# Nanobody mutations against a CDC48 N-terminal subdomain protein

The target is a CDC48 N-terminal subdomain domain-containing protein from Thermoproteaceae.

Target sequence: MSEGKPSESKPARKLLIPSFLTPSGIRPEEKRERRERRLRIRRRSDVDEGKAKMNPETMKELEIRDKVEVVLVGGGSRERRYVFTVIPSEDVPRNEVWCNEEEMRRLGVADNSIATVRAPRE

Starting nanobody, numbered sequentially along the chain: EVQLVESGGGLVQAGGSLRLFCAASGFTVSYWSMAWLRQAPGKRREWVALITSSGSTKYADSVKDRFTISRDNAKNTVSLQMNSLKPEDTAIYFCARSLTKEPDLWGQGTQVTVSS

Modelled complex:
């Protein structure tokens, strides 16, 4: 007795799992995390106030276009968030963000400070 | 709001010239690499000309020596001078801002039609 099951049923319509179901049960669309990276701030005289220079590849990887948010944790674990107009520059190392020296001094941000860098919220 | 707006397109006879303009708002063109791309009917969008933030220029082989990209920092504009036009140059021309050799902003384009 040979009972071969035909297996040629065409799975032309595959079941699509709704995007809100995940193995953990957490819907991805309810929490959209901005891409971010911890970068070294360099205080530079060749960066104008209100501007920041960044490596173009880092900008692409973080989906940064025209503005960048720089987040610092100050004394007492308070976050300070600053938004700058970004200028792409190949001279900037990928692990750095270059900011105006006098502006950083006024904000109390030391050279070589580590900050979280990301695209600002819309 | 950052924006690019192309103008200067139109109908021109083969052998003629045309100058395209691109006005930028919301950002400074001299900080960026700026480019012209074009798309003929049924074809993929192709790179035409590039000007870097330092002012260096590059051209696709098909337009070299006929087209010139330039930038006017005072007017925050980029232009494309197109000479010795051929029917093969017929396309929608797009101005673009480029990051890592990929456009990250472009306008709606301007039609250039070259008749024989």
């Amino acid at each position: 007795m040979s009972e071969g099951k035909p297996s040629e049923s065409k799975p032309a319509r595959k079941l699509l799992i709704p995007s809100f179901l995940t193995p953990s049960g957490i819907r991805p669309e309810e929490k959209r995390e901005r891409r971010e990276r911890r970068l070294r701030i360099r205080r530079r005289s060749d960066v104008d106030e209100g501007k920041a220079k960044m490596n173009p590849e880092t900008m692409k990887e973080l989906e940064i276009r025209d503005k960048v948010e720089v987040v610092l944790v100050g004394g007492g674990s308070r976050e300070r968030r600053y938004v700058f107009t970004v200028i792409p520059s190949e001279d900037v190392p990928r692990n750095e963000v270059w900011c105006n020296e006098e502006e950083m001094r006024r904000l109390g941000v030391a050279d070589n400070s580590i900050a979280t860098v990301r695209a600002p919220r819309e | 709001e950052v924006q690019l707006v192309e103008s200067g397109g139109g109908l021109v006879q083969a052998g003629g010239s045309l100058r395209l303009f691109c006005a930028a708002s919301g950002f400074t063109v001299s900080y960026w690499s700026m480019a012209w791309l074009r798309q003929a009917p049924g074809k993929r969008r192709e790179w035409v000309a590039l000007i870097t933030s330092s002012g260096s220029t590059k051209y696709a082989d098909s337009v070299k020596d006929r087209f010139t990209i330039s930038r006017d920092n005072a007017k925050n504009t980029v232009s494309l001078q197109m000479n010795s036009l051929k029917p093969e140059d017929t396309a929608i021309y797009f101005c673009a801002r480029s990051l890592t050799k990929e456009p990250d902003l472009w306008g709606q384009g301007t039609q250039v039609t070259v008749s024989s």

Every structure and binding effect described here is a computer prediction, not a measurement.

## Tyr31 to Val

The binder's Tyr31, in CDR1, rests against Ile87 on a target strand. Is valine here likely to strengthen binding?

Result: No, it probably weakens it. Val31 still meets Ile87, but the binder shifts and its Thr100 loses contact with the target's Lys60. Valine may not reproduce the way tyrosine seats the loop. The starting sequence remains the template, the best design so far and the basis for the next mutation.

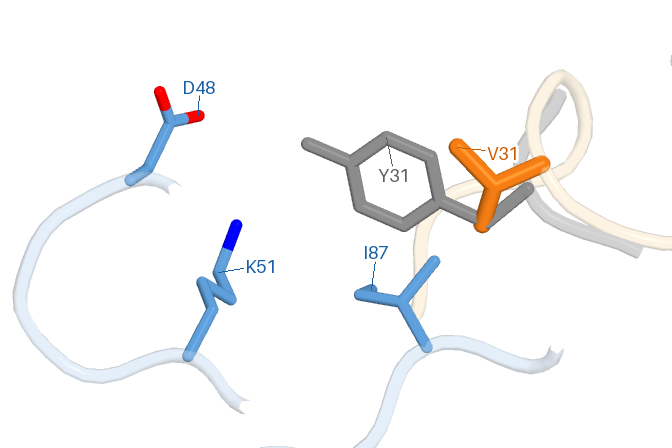
Tyr31 to Val near Asp48, Lys51 and Ile87, with the old side chain gray, the new one orange and target residues blue. These views use one predicted model apiece and draw its polar contacts as dashes; a bond that most other predictions lack is treated as absent in the text.

## Ser98 to Met

The binder's Ser98, in CDR3, has no lasting contact with the target. Is methionine likely to hurt the interaction?

Result: No, it is predicted to help, and Met98 joins the template. It has no lasting target contact either, so the interface does not explain the gain. It may support the loop from within.

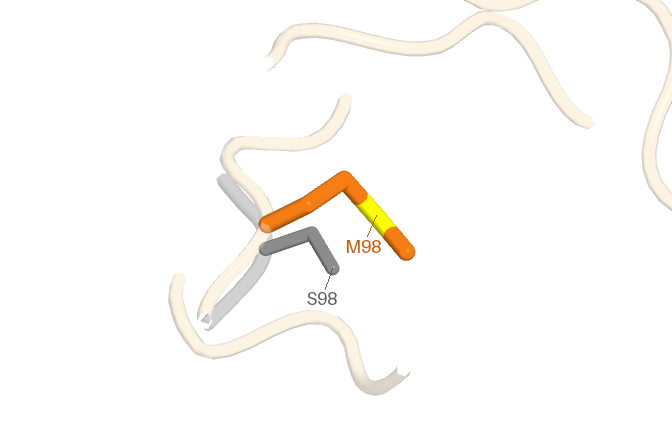
Ser98 to Met, with no target residue close enough to draw.

## Leu99 to Asp

In CDR3, Leu99 lies against Pro56 and Met59 of a target helix. Is aspartate a favourable change for binding?

Result: No, it is predicted to be highly unfavourable, and Leu99 stays. The binder can no longer be placed reliably on the target. This nonpolar patch probably needs leucine's bulk and offers little to a charged group.

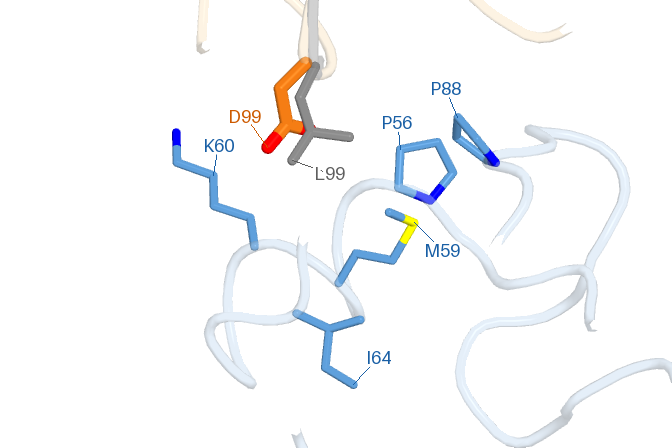
Leu99 to Asp near target Pro56, Met59 and Lys60.

## Phe27 to Tyr and Glu102 to Gly

Phe27 in CDR1 only grazes the target's Asp66, while Glu102 in CDR3 forms a salt bridge with the target's Lys60. Is the tyrosine and glycine variant a stronger binder?

Result: No, it is predicted to be far weaker, with no dependable binding arrangement. Both mutations are dropped. Glycine cannot form the salt bridge and may loosen the loop, but its effect cannot be separated from tyrosine's.

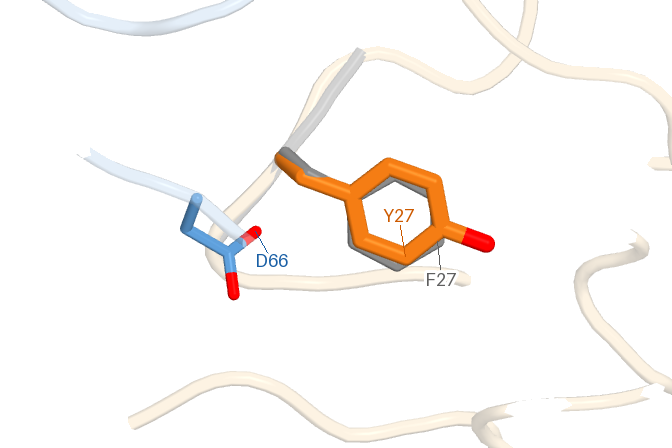
Phe27 to Tyr near target Asp66.

## Ser33 to Asp and Thr100 to Val

Ser33 in CDR1 makes no consistent target contact, and Thr100 in CDR3 touches the target's Pro56 and Glu57. If we introduce aspartate and valine, should we expect the binder to improve?

Result: Yes, improvement is expected, and both enter the template. Val100 keeps threonine's contacts and adds Lys60, while the binder's Trp32 now reaches the target's Met59. Asp33 still has no consistent partner. Replacing threonine's hydroxyl with a methyl may suit the helix's hydrocarbon surface, although neither mutation can be credited alone.

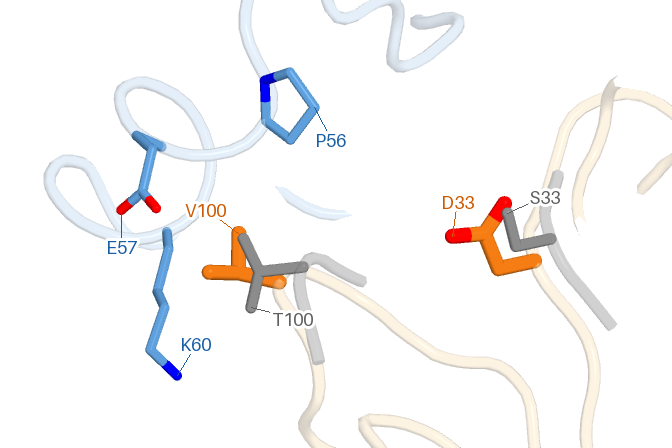
Thr100 to Val and Ser33 to Asp, with target Pro56, Glu57 and Lys60.

## Ser30 to Arg

Ser30 in CDR1 has no regular partner on the target. How would binding shift if the binder took on arginine here?

Result: It would likely weaken sharply, so Ser30 stays. The modelled binder finds no reliable position. Contacts do not explain this, though a long, positive side chain might disturb CDR1 or be repelled by basic target residues.

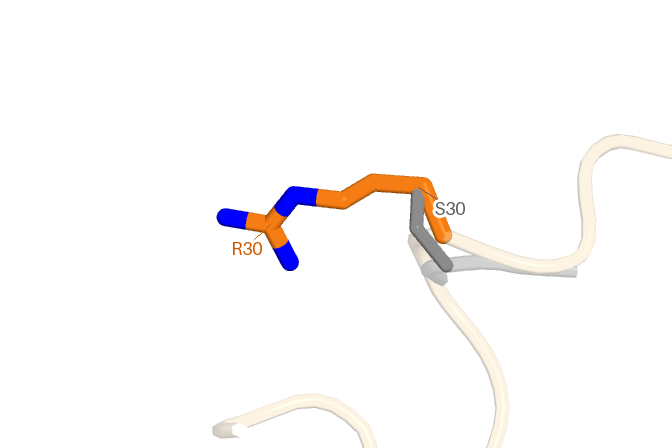
Ser30 to Arg, with no target residue within drawing range.

## Tyr31 to Leu

The template's Tyr31 leans on the target's Ile87. Is leucine likely to strengthen binding?

Result: No, it probably weakens it greatly, and the template is unchanged. No convincing complex emerges. Leucine would normally suit an isoleucine partner, which suggests that hydrophobicity alone is not enough here.

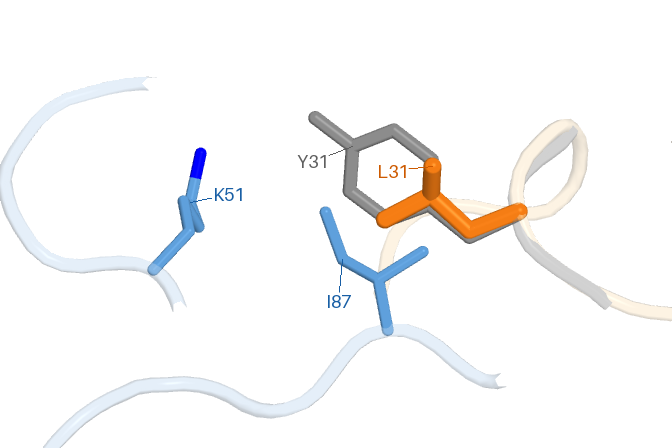
Tyr31 to Leu beside target Lys51 and Ile87.

## Tyr31 to Phe

Phenylalanine keeps the ring of Tyr31, the binder residue touching the target's Ile87, and omits its hydroxyl. Is that likely to hurt the interaction?

Result: Yes, it likely hurts it badly, and tyrosine is retained. The binder's placement becomes uncertain. The hydroxyl therefore seems to matter, although the modelled contacts show no hydrogen bond to account for it.

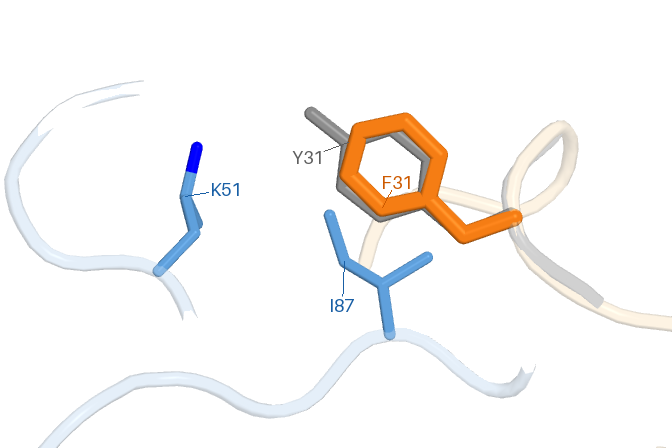
Tyr31 to Phe beside target Lys51 and Ile87.

## Tyr31 to Ile

Isoleucine would put a branched aliphatic group where the binder's Tyr31 meets the target's Ile87. Is this change favourable for binding?

Result: No, it is predicted to be strongly unfavourable and is discarded. The model yields no trustworthy arrangement. Together with valine, leucine and phenylalanine, this suggests that the position needs tyrosine's combination of a ring and a polar tip.

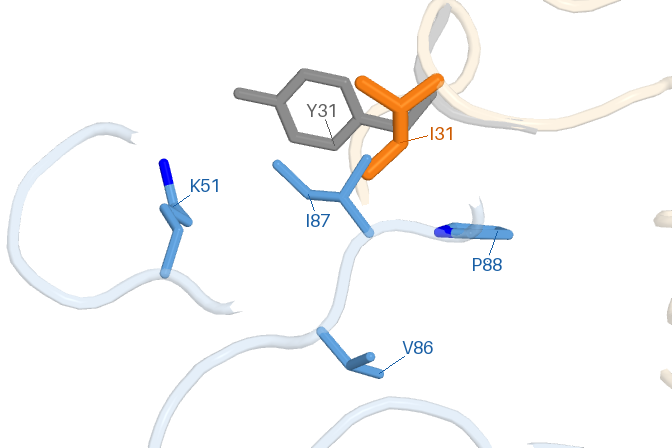
Tyr31 to Ile near target Lys51, Val86, Ile87 and Pro88.

## Arg97 to Gln

Arg97 in CDR3 forms a salt bridge with Asp66 in a target loop. Is the glutamine variant a stronger binder?

Result: No, it is predicted to be much weaker, and Arg97 stays. The binder lacks a well-defined position. Glutamine is shorter and neutral, so the lost charge pair is the likely cause.

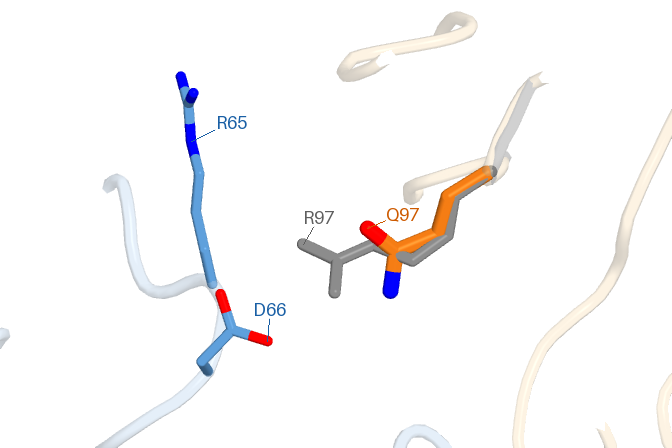
Arg97 to Gln near target Arg65 and Asp66.

## Arg97 to His and Glu102 to Asp

The binder's Arg97 and Glu102 form salt bridges with the target's Asp66 and Lys60, respectively. With histidine and aspartate in their places, should we expect improvement?

Result: No, expect a steep decline, with no reliable complex. Neither mutation is kept. Histidine is short and mostly uncharged at neutral pH, so it may fail as glutamine does, but Asp102 could also contribute.

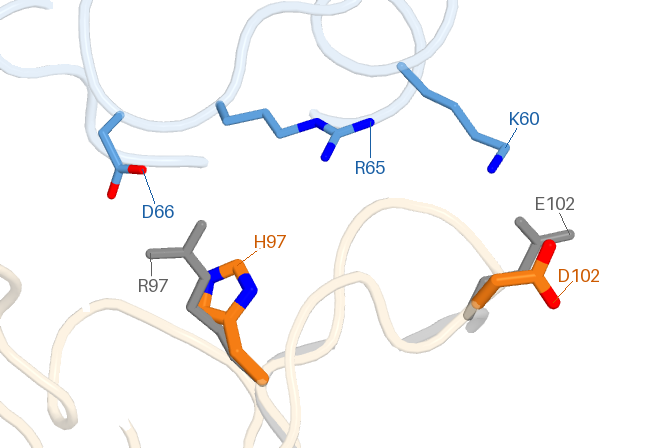
Arg97 to His and Glu102 to Asp, with target Lys60, Arg65 and Asp66.

## Leu99 to Pro

The template's Leu99 nestles against the target's Pro56, Met59 and Lys60. How would binding shift with proline here?

Result: It would likely weaken a great deal, so leucine remains. The binder's position cannot be predicted with confidence. Like aspartate, proline lacks leucine's nonpolar reach, and it may also distort the CDR3 backbone.

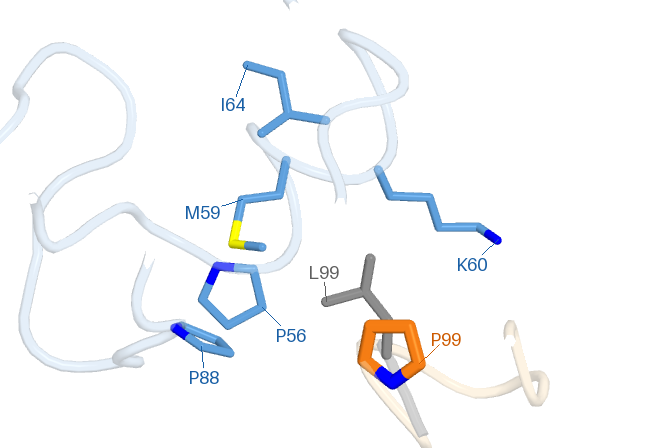
Leu99 to Pro near target Pro56, Met59 and Lys60.

## Trp32 to Tyr

Trp32 in CDR1 spans the target's Met59, Arg65 and Pro88. Is tyrosine likely to strengthen binding?

Result: No, it probably weakens it, and Trp32 stays. Tyr32 keeps only Pro88. The binder shifts, bringing its Val2 against the target's Asp66. The smaller ring seems unable to bridge the target's helix, loop and strand as tryptophan does.

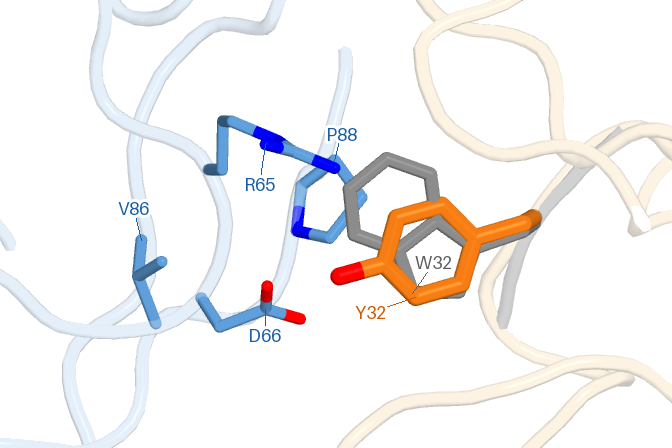
Trp32 to Tyr near target Arg65, Asp66, Val86 and Pro88.

## Trp32 to Tyr and Glu102 to Asp

The binder's Trp32 touches the target's Met59, Arg65 and Pro88, and its Glu102 pairs with Lys60. Are tyrosine and aspartate together likely to hurt the interaction?

Result: Yes, they likely hurt it, and both are set aside. The binder adopts a different orientation, with Tyr32 again touching only Pro88. Asp102 lies against Lys60 and preserves the salt bridge. Tyr32 alone is also predicted to weaken binding, so it may account for the decline.

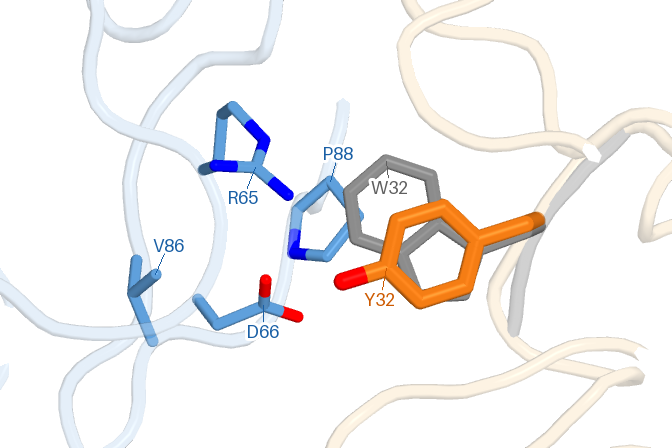
Trp32 to Tyr in the double mutant, near target Arg65, Asp66, Val86 and Pro88.

## Asp104 to Gln

In the template, Asp104 of CDR3 only brushes the target's Arg65. Is glutamine a favourable change for binding?

Result: Yes, it is predicted to be favourable, and Gln104 joins the template. The binder shifts and regains a backbone hydrogen bond between position 104 and Arg65, which the starting design also has. Its Trp32 loses contact with that arginine. Since the bond involves backbone, the benefit may come from loop positioning more than from direct side-chain pairing.

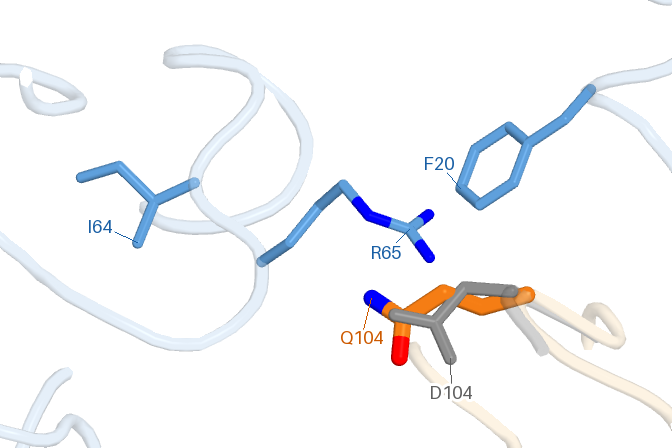
Asp104 to Gln near target Phe20, Ile64 and Arg65.

## Val100 to Tyr

The binder's Val100 fits against the target's Pro56, Glu57 and Lys60. Is the tyrosine variant a stronger binder?

Result: No, it is predicted to be far weaker, and Val100 stays. Tyr100 keeps Pro56 and Glu57 but loses Lys60, and the binder sits differently. The ring is probably too bulky for a spot that accommodates threonine or valine.

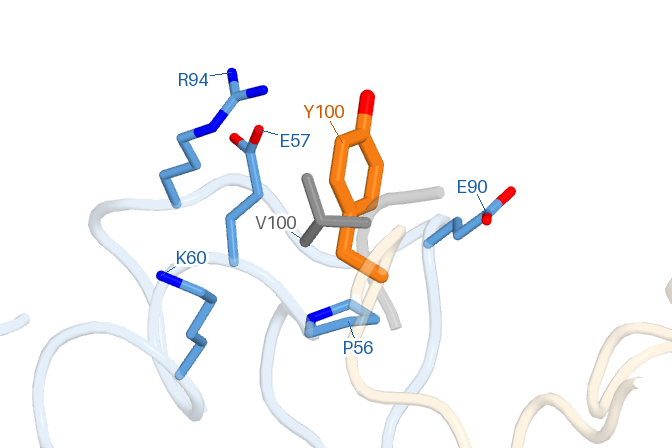
Val100 to Tyr near target Pro56, Glu57, Lys60, Glu90 and Arg94.

## What this target wants from a binder

The best design carries Ser33 to Asp, Ser98 to Met, Thr100 to Val and Asp104 to Gln. It is predicted to bind far better than the starting nanobody, with a confidently modelled interface.

Final sequence: EVQLVESGGGLVQAGGSLRLFCAASGFTVSYWDMAWLRQAPGKRREWVALITSSGSTKYADSVKDRFTISRDNAKNTVSLQMNSLKPEDTAIYFCARMLVKEPQLWGQGTQVTVSS

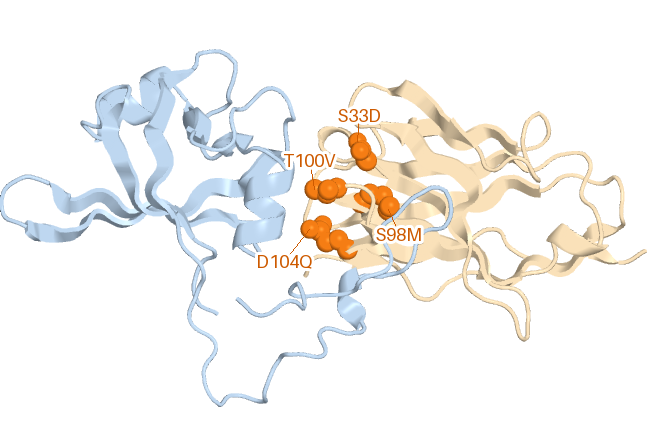
The final complex, with the target pale blue, the binder pale orange and side chains that differ from the start as orange spheres.

The predictions favor aromatic residues in CDR1: tyrosine at 31 against the target's Ile87, and tryptophan at 32 across Met59 and Pro88. In CDR3, they favor nonpolar side chains against the target helix, with leucine at 99 and compact valine at 100.

They also favor keeping the salt bridges. Arginine at 97 pairs with the target's Asp66 despite the like charge of nearby Arg65, and glutamate at 102 pairs with Lys60. Glutamine is preferred at 104, which makes a backbone hydrogen bond with Arg65. Met98 appears to help indirectly, while Asp33's own contribution is unknown.

The predictions argue against arginine at 30, purely hydrophobic replacements at 31, a smaller ring at 32, loss of the positive charge at 97, aspartate or proline at 99, and a bulky ring at 100.